# Antibody Fv variants against an archaeal PRC-barrel domain-containing protein

Target sequence: MVKLILARQLAGRKLITNDGEEIGRLVDILINEKNGKLETLVVEPNPDNLTMRKMKKEEGLVYIPYTAILAASDYVIVDKKSFM

Starting Fv, with heavy (H:) and light (L:) chains each numbered sequentially: VH: QVQLVQSGAEVKKPGASVKVSCKASGYTFTHRHINWVRQAPGQGLEWIGVIDPKNGQTWLDQKFKDRVTITVDKSTSTAYMELSSLRSEDTAVYYCARLPTRVVPSAYWGQGTLVTVSS VL: EIVLTQSPATLSLSPGERATLSCRASESLLSDGFNYLNWFQQKPGQPPKLLIHAASTLASGVPSRFSGSGSGTDFTLTISSLEPEDFAVYFCQQFVTKIHTFGGGTKVEIK

Folding the sequences together gives this model.
Amino acid sequence: MVKLILARQLAGRKLITNDGEEIGRLVDILINEKNGKLETLVVEPNPDNLTMRKMKKEEGLVYIPYTAILAASDYVIVDKKSFM
Amino acid sequence: QVQLVQSGAEVKKPGASVKVSCKASGYTFTHRHINWVRQAPGQGLEWIGVIDPKNGQTWLDQKFKDRVTITVDKSTSTAYMELSSLRSEDTAVYYCARLPTRVVPSAYWGQGTLVTVSS
Amino acid sequence: EIVLTQSPATLSLSPGERATLSCRASESLLSDGFNYLNWFQQKPGQPPKLLIHAASTLASGVPSRFSGSGSGTDFTLTISSLEPEDFAVYFCQQFVTKIHTFGGGTKVEIK
């Protein structure tokens, strides 16, 4: 539906922290299907980023709260403090 | 070390209910849906339904809609499937499973729970 | 409901032979360039095991003699040279929406 289409529109975009670090690429968004609210960002981590190397990984992926998003355009800007 | 560990075998009479548990470990329980699938002796796989552990929302095959309740307990990372008004044709092995998604190409299955319905 | 039809129901072959298993969907499983079709193997007394993700991608640890092909409504699982451990039942599964279905299965047995 609309929430699936929105997730696909954001898929593949780079995630950059508010202090300029490229932390990875958005590959999926976990959605509350009842109300369409976005809940969790599923991130393919940048292997060269020290913060992401320390993050817990599940099958190579990092899970970040949707509320970490500060802005979304060609890039997804996230608040580093919200997911560390 | 993703694991799905199910409750033990059950023997039930027609008209009773059964509740099968599925304890998940090795990952964050709310990150993935839990599916329920059954297999009657000598038969194929029959998908029953799925639950999003984050919010408790379920999607059920129409065949089971009136008889199946799927729930979770987030505090114990456990999913449950309850099948009511049991019939002899409900005799099957019941599996919980984490099935693949578009981006996560892995599957994990519980060991299965044999439910036998006999008069 | 999307119906998956597998054929043949039983495939009787010898070790070393090539197996070709068919899965046909009642409606397209292709959405936004992605085929929502998996293949599973099941041996007696065991849960199913994922073989192929997304029509053609081998799951981790699956031998290269297995391959998947097809798109849309017509899919094929191929085992290039059967090994003794490959005699099992094979299921296709669709996951286009939250409502999933399995095919009826193809049993690959020793001739």
């Amino acid at each position: 539906m609309v929430k699936l289409i929105l997730a696909r529109q954001l898929a593949g975009r780079k995630l950059i922290t508010n202090d300029g670090e490229e932390i990875g690429r958005l590959v999926d968004i976990l959605i509350n299907e009842k109300n369409g609210k976005l809940e969790t960002l599923v991130v393919e981590p940048n292997p060269d980023n020290l913060t992401m190397r320390k993050m817990k990984k599940e099958e190579g992926l990092v899970y970040i709260p949707y509320t970490a998003i500060l802005a979304a355009s060609d890039y997804v800007i996230v608040d580093k403090k919200s997911f560390m | 070390q993703v694991q799905l560990v199910q409750s033990g075998a059950e023997v039930k009479k027609p008209g009773a209910s059964v509740k099968v548990s599925c304890k998940a470990s090795g990952y964050t329980f709310t990150h993935r849906h839990i599916n329920w699938v059954r297999q009657a002796p000598g038969q194929g796989l029959e998908w029953i339904g799925v639950i999003d552990p984050k919010n408790g929302q379920t999607w059920l095959d129409q065949k089971f809609k009136d008889r199946v309740t799927i729930t979770v307990d987030k505090s114990t990372s456990t999913a449950y499937m309850e099948l009511s008004s049991l019939r002899s044709e409900d005799t099957a092995v019941y599996y919980c499973a984490r099935l693949p998604t578009r981006v996560v190409p892995s599957a994990y299955w519980g060991q299965g729970t044999l439910v036998t319905v006999s008069s | 409901e999307i119906v998956l039809t597998q054929s043949p129901a039983t495939l009787s072959l010898s070790p070393g032979e090539r197996a070709t298993l068919s899965c046909r969907a009642s409606e397209s499983l292709l959405s936004d360039g992605f085929n929502y079709l998996n293949w599973f193997q099941q041996k007696p007394g065991q849960p199913p095991k994922l073989l192929i993700h997304a029509a053609s991608t081998l799951a981790s640890g699956v031998p290269s003699r297995f391959s998947g092909s097809g798109s849309g409504t017509d899919f094929t699982l191929t085992i290039s040279s059967l090994e003794p451990e490959d005699f099992a039942v094979y299921f296709c599964q669709q996951f286009v929406t939250k409502i999933h279905t399995f095919g009826g299965g193809t049993k690959v047995e020793i001739k």

All structures and binding effects described here are computed predictions, not laboratory measurements.

## CDR-H3 and CDR-L1

H:S106T/H:Y108R replaces two CDR-H3 residues that both hydrogen-bond to target Glu59. The predicted result is a loss of binding relative to the starting design, which remains the current lead. The variant has no dependable modelled pose, and either replacement could be responsible.

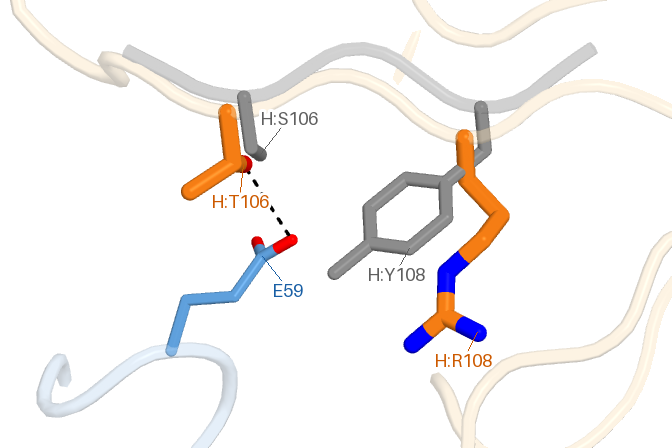
H:S106T/H:Y108R beside target Glu59, with old side chains in gray, new ones in orange and target residues in blue. Throughout, dashed lines are the polar contacts of just the one model drawn; the description keeps to bonds found in a majority of the models.

H:S106Y changes only the serine that bonds to target Glu59. Here, predicted binding deteriorates. The model cannot place this variant reliably, but a bulky ring may be hard to accommodate in this version of the interface.

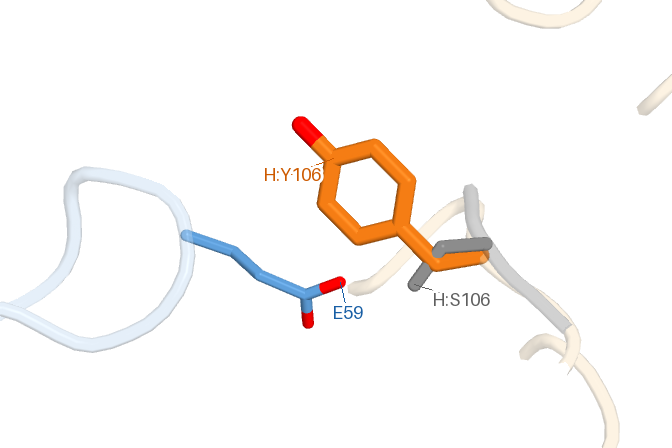
H:S106Y near target Glu59, with the variant laid onto the earlier design's pose.

L:S31Q lengthens a CDR-L1 residue that only grazes target Arg8. Judged against the current lead, it confers essentially no change in predicted binding and is not kept. Its pose is uncertain, so whether the glutamine reaches the target is unknown.

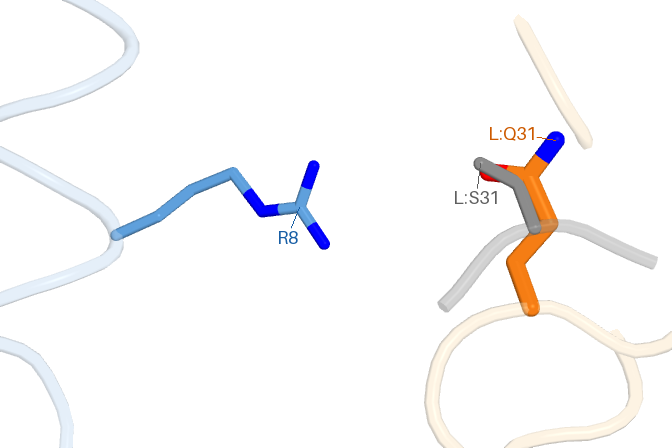
L:S31Q beside target Arg8.

## CDR-H2 and the target surface from Leu30 to Glu39

H:K54H/H:V104I alters a CDR-H2 lysine resting against target Glu39 and a CDR-H3 valine that brushes target Glu59 and Leu61. The short version is that binding is expected to be worse. With no trustworthy pose and two replacements at once, the cause stays open.

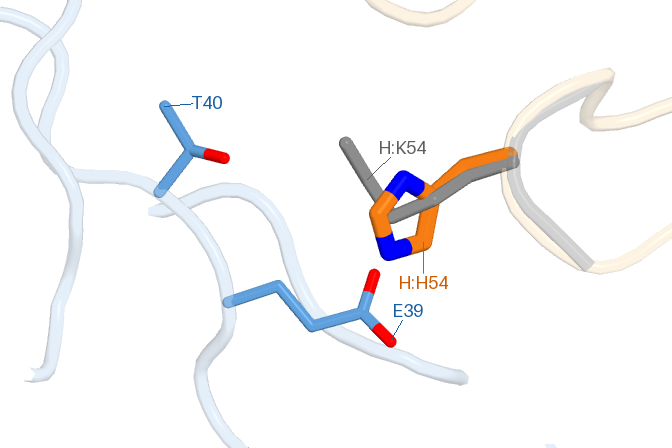
H:K54H near target Glu39 and Thr40, with the variant laid onto the earlier design's pose.

H:K54L/H:N55F puts hydrophobic side chains in place of the same lysine and its neighbor, which packs against and hydrogen-bonds to target Asn32. Modelled binding shows a loss relative to the current lead. No clear pose emerges, though removing two polar groups from such a polar patch is a plausible cost.

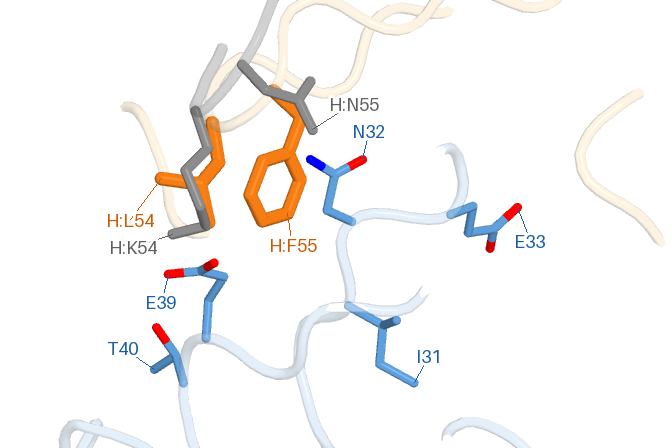
H:K54L/H:N55F among target Ile31, Asn32, Glu33, Glu39 and Thr40.

H:Q57M replaces a CDR-H2 glutamine that lies against target Glu33 and Lys34 and hydrogen-bonds to the Lys34 backbone. The takeaway is that predicted binding improves, making this the current lead. Methionine gives up the hydrogen bond but keeps both packing contacts, and it may suit the aliphatic stems of those charged residues better.

The surroundings shift too. H:Asn55 switches its hydrogen bond from target Asn32 to Glu33, which loses its salt bridge with L:Lys98 and now sits near the like charge of H:Asp52.

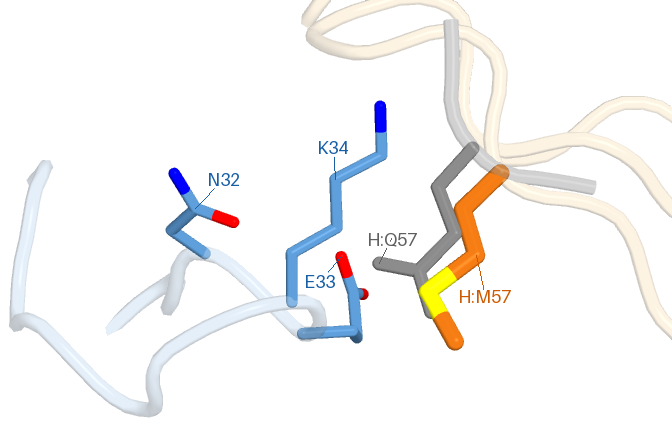
H:Q57M beside target Asn32, Glu33 and Lys34.

## Across the heavy-chain loops

H:T101L changes a CDR-H3 residue with no steady target contact. Against the current lead, it confers greatly diminished predicted binding, and the pose becomes unreliable. Contacts do not explain this, although the threonine might support the shape of the loop.

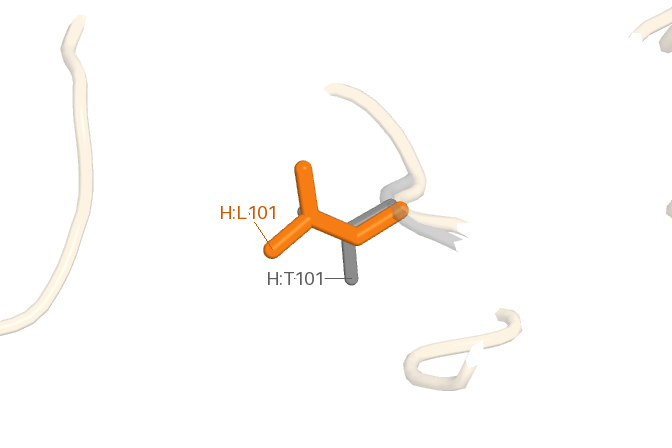
H:T101L laid onto the earlier design's pose, with no target residue close enough to draw.

H:H31R replaces a CDR-H1 histidine that hydrogen-bonds to target Glu58 and packs against Tyr63. In short, binding is predicted to be far worse. There is no reliable pose to inspect. Arginine complements glutamate in charge, but the site may need a compact ring that can both pack and hydrogen-bond.

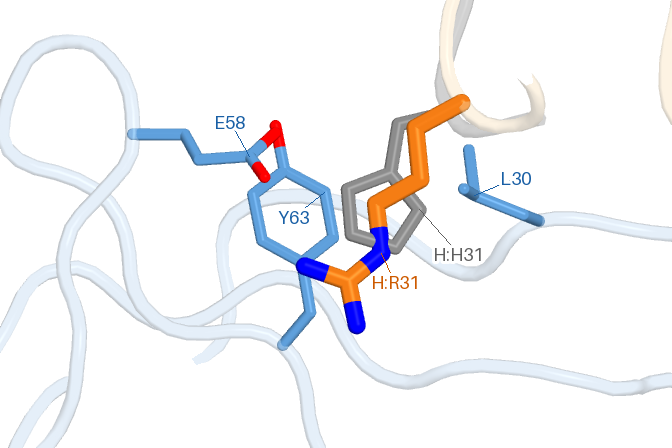
H:H31R beside target Leu30, Glu58 and Tyr63.

H:D52L removes the CDR-H2 negative charge that sits close to target Glu33. The computed result is a large loss of binding relative to the current lead, with no settled pose. Any relief from repulsion is apparently outweighed, perhaps because the position needs a small polar group.

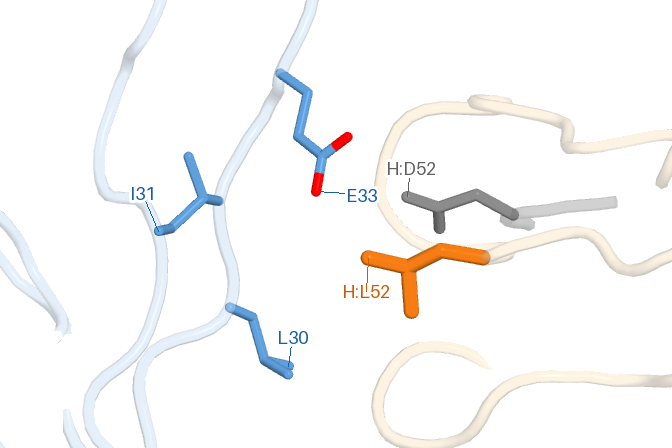
H:D52L near target Leu30, Ile31 and Glu33.

H:N55D replaces an asparagine that hydrogen-bonds to target Glu33, packs against Lys34 and also bonds to Lys34 through its own backbone. Predicted binding improves, and this variant becomes the current lead. The aspartate keeps that backbone bond, packs against target Asn32 and Glu33, and hydrogen-bonds to the Glu33 backbone. Next door, H:Lys54 gains packing on target Leu30 and Ile31 and a bond to the Ile31 backbone. A carboxylate is a good acceptor for backbone NH groups, which may seat the loop better despite the nearby negative charge.

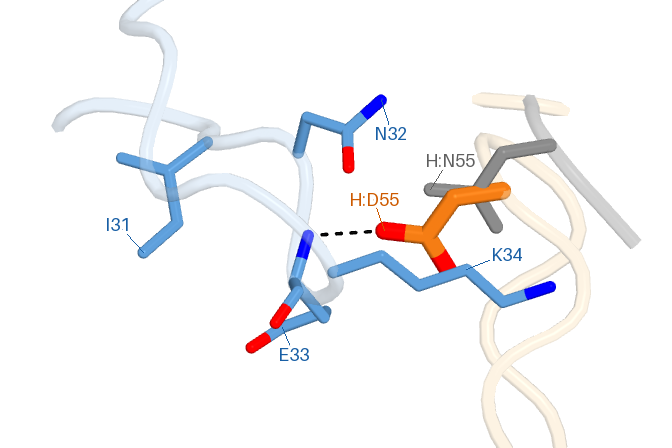
H:N55D beside target Ile31, Asn32, Glu33 and Lys34.

H:H31Y/H:D55N changes the histidine touching target Glu58 and Tyr63, and reverts the aspartate bonded to the Glu33 backbone. Judged against the current lead, it confers weaker predicted binding. The tyrosine packs against target Leu30, Glu58 and Tyr63 but lacks the histidine's hydrogen bond. H:Asn55 resumes its earlier contacts and H:Lys54 leaves target Ile31, while L:Asp32 gains a salt bridge with target Arg8. The reversion alone could account for the loss, so the tyrosine's effect is unclear.

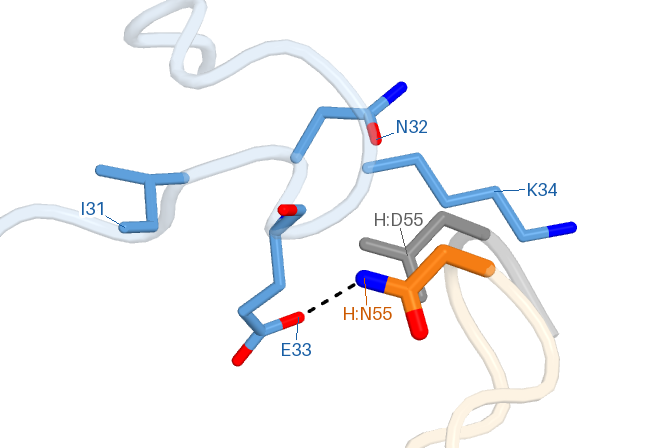
H:D55N beside target Ile31, Asn32, Glu33 and Lys34.

H:Y27F/H:D52E alters a CDR-H1 tyrosine at the fringe of target Glu58 and lengthens the aspartate that now packs against target Glu33. The prediction, briefly, is worse binding. The phenylalanine makes no steady contact, and the glutamate keeps the charge conflict while losing the packing. H:Lys54 and H:Asp55 also lose packing, although CDR-H1 gains some contacts. The longer acid may displace CDR-H2, but its effect is not isolated.

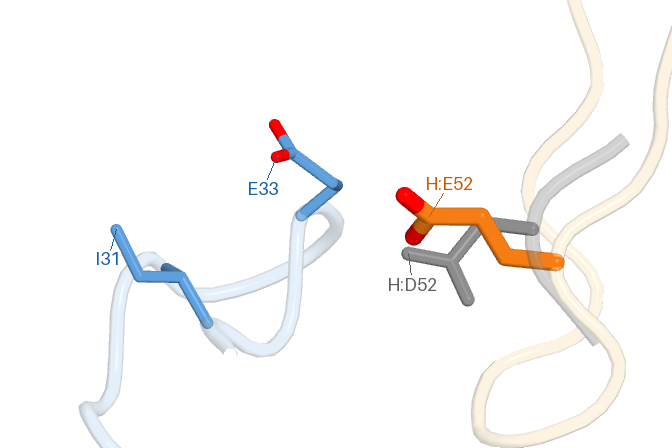
H:D52E near target Ile31 and Glu33.

H:K54M replaces the lysine that packs against target Leu30 and Ile31 and bonds to the Ile31 backbone. Modelled binding shows a loss relative to the current lead. Methionine touches target Leu30 and Glu39 but drops the Ile31 contacts, and H:Asp52 and H:Asp55 stop packing against target Glu33. In this background, the lysine may help hold the loop in place.

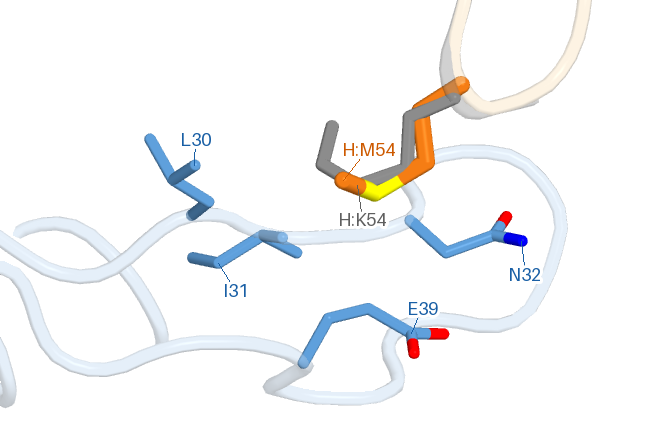
H:K54M among target Leu30, Ile31, Asn32 and Glu39.

## CDR-L2, CDR-H2 and CDR-H3

L:T57S trims a CDR-L2 residue that makes no steady contact with the target. Predicted binding holds about steady, and the current lead stays. The serine also makes no steady contact, consistent with a position outside the interface.

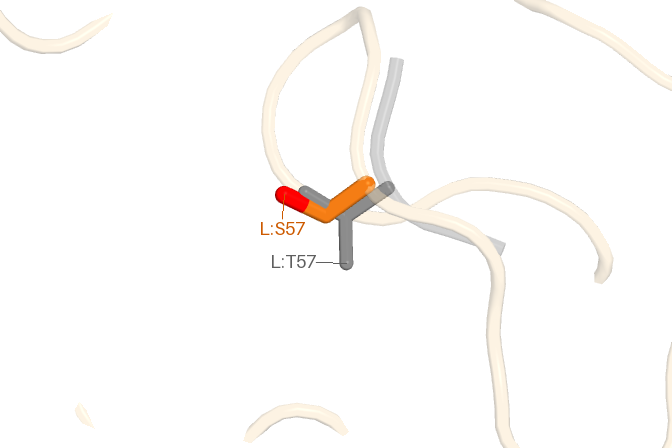
L:T57S, with no target residue close enough to draw.

H:D52N/H:S106Y neutralizes the aspartate against target Glu33 and enlarges the serine bonded to target Glu59. The pair confers improved predicted binding and becomes the current lead. H:Asn52 packs against and hydrogen-bonds to Glu33, while H:Tyr106 packs against Glu59. H:His31, H:Arg32 and H:His33 gain contacts with target Leu30, Tyr63 and Glu33, respectively, and H:Lys54 loses its Leu30 contact and its backbone bond to Ile31.

Asparagine plausibly turns repulsion into attraction while keeping the size and polarity that leucine did not. H:S106Y alone was unfavorable in the starting design, but neither replacement is isolated here, so the credit belongs to the pair.

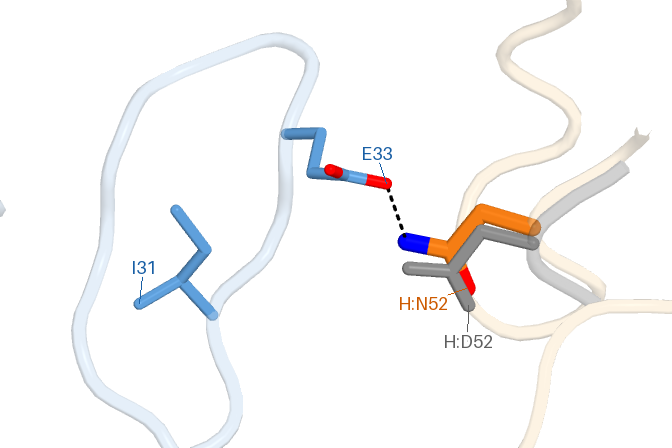
H:D52N near target Ile31 and Glu33.

H:K54M/L:T57S combines two earlier replacements. The light-chain threonine still has no steady contact, but the lysine now packs against target Ile31 and Glu39 and forms a salt bridge with Glu39. In short, binding is expected to be better, and both replacements are kept. H:Met54 packs against target Asn32 and Glu39, while L:Ser57 stays clear of the target. The contacts do not readily explain a gain that costs a salt bridge. Methionine may be easier to accommodate now that the lysine's bond to the Ile31 backbone is already gone, though a contribution from L:T57S cannot be excluded.

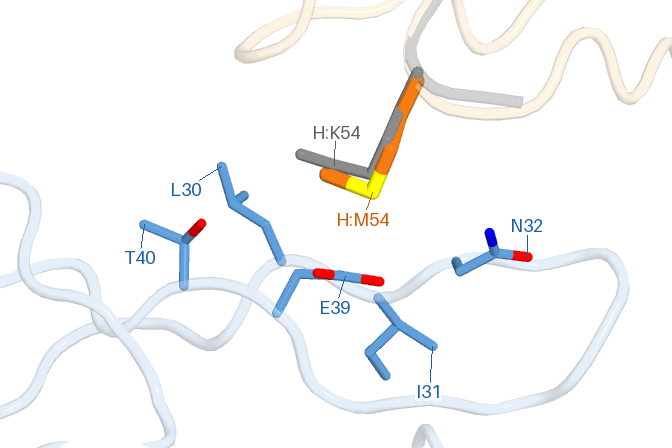
H:K54M among target Leu30, Ile31, Asn32, Glu39 and Thr40.

## The whole interface

The best design carries H:D52N/H:K54M/H:N55D/H:Q57M/H:S106Y/L:T57S. It is predicted to bind far better than the starting Fv, with a confidently modelled interface.

Final sequence: VH: QVQLVQSGAEVKKPGASVKVSCKASGYTFTHRHINWVRQAPGQGLEWIGVINPMDGMTWLDQKFKDRVTITVDKSTSTAYMELSSLRSEDTAVYYCARLPTRVVPYAYWGQGTLVTVSS VL: EIVLTQSPATLSLSPGERATLSCRASESLLSDGFNYLNWFQQKPGQPPKLLIHAASSLASGVPSRFSGSGSGTDFTLTISSLEPEDFAVYFCQQFVTKIHTFGGGTKVEIK

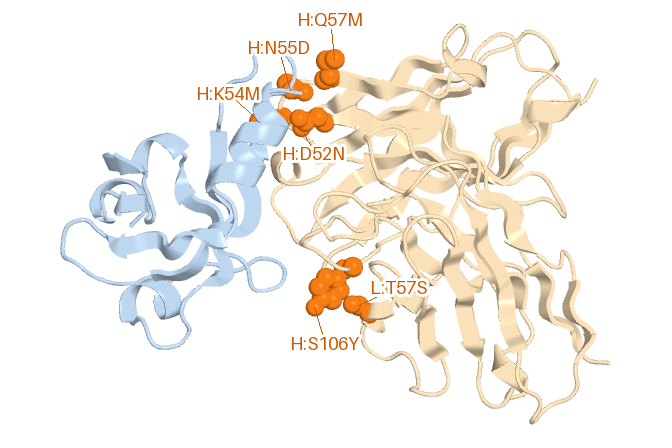
The final complex, with the target in pale blue, the binder in pale orange and side chains that differ from the start as orange spheres.

At the target's Asn32–Lys34 loop, the predictions favor a small neutral hydrogen-bond donor at H:52, aspartate at H:55 to engage the backbone, and methionine at H:57 for packing. H:His33, H:Trp59 and L:Lys98 complete the contacts around target Glu33. Methionine at H:54 is favored only in the later background, with H:Asn52, H:Tyr106 and L:Ser57 present.

At target Glu58 and Tyr63, the predictions favor keeping H:His31, flanked by hydrogen bonds from H:Thr28 and H:Arg32. Target Glu59 takes a salt bridge from H:Arg98, a hydrogen bond from H:Tyr108, and packing from H:Val104 and H:Tyr106. Elsewhere, H:Val103 rests on target Val27 and L:Asp32 on target Arg8.

The predictions argue against leucine at H:52 or H:101 and arginine at H:31. Less certainly, since they come from paired replacements, they also disfavor glutamate at H:52 and phenylalanine at H:55. Overall, they favor well-placed hydrogen bonds and flexible packing over simple charge matching, with the choices at H:54 and H:106 judged in the context of the rest of the design.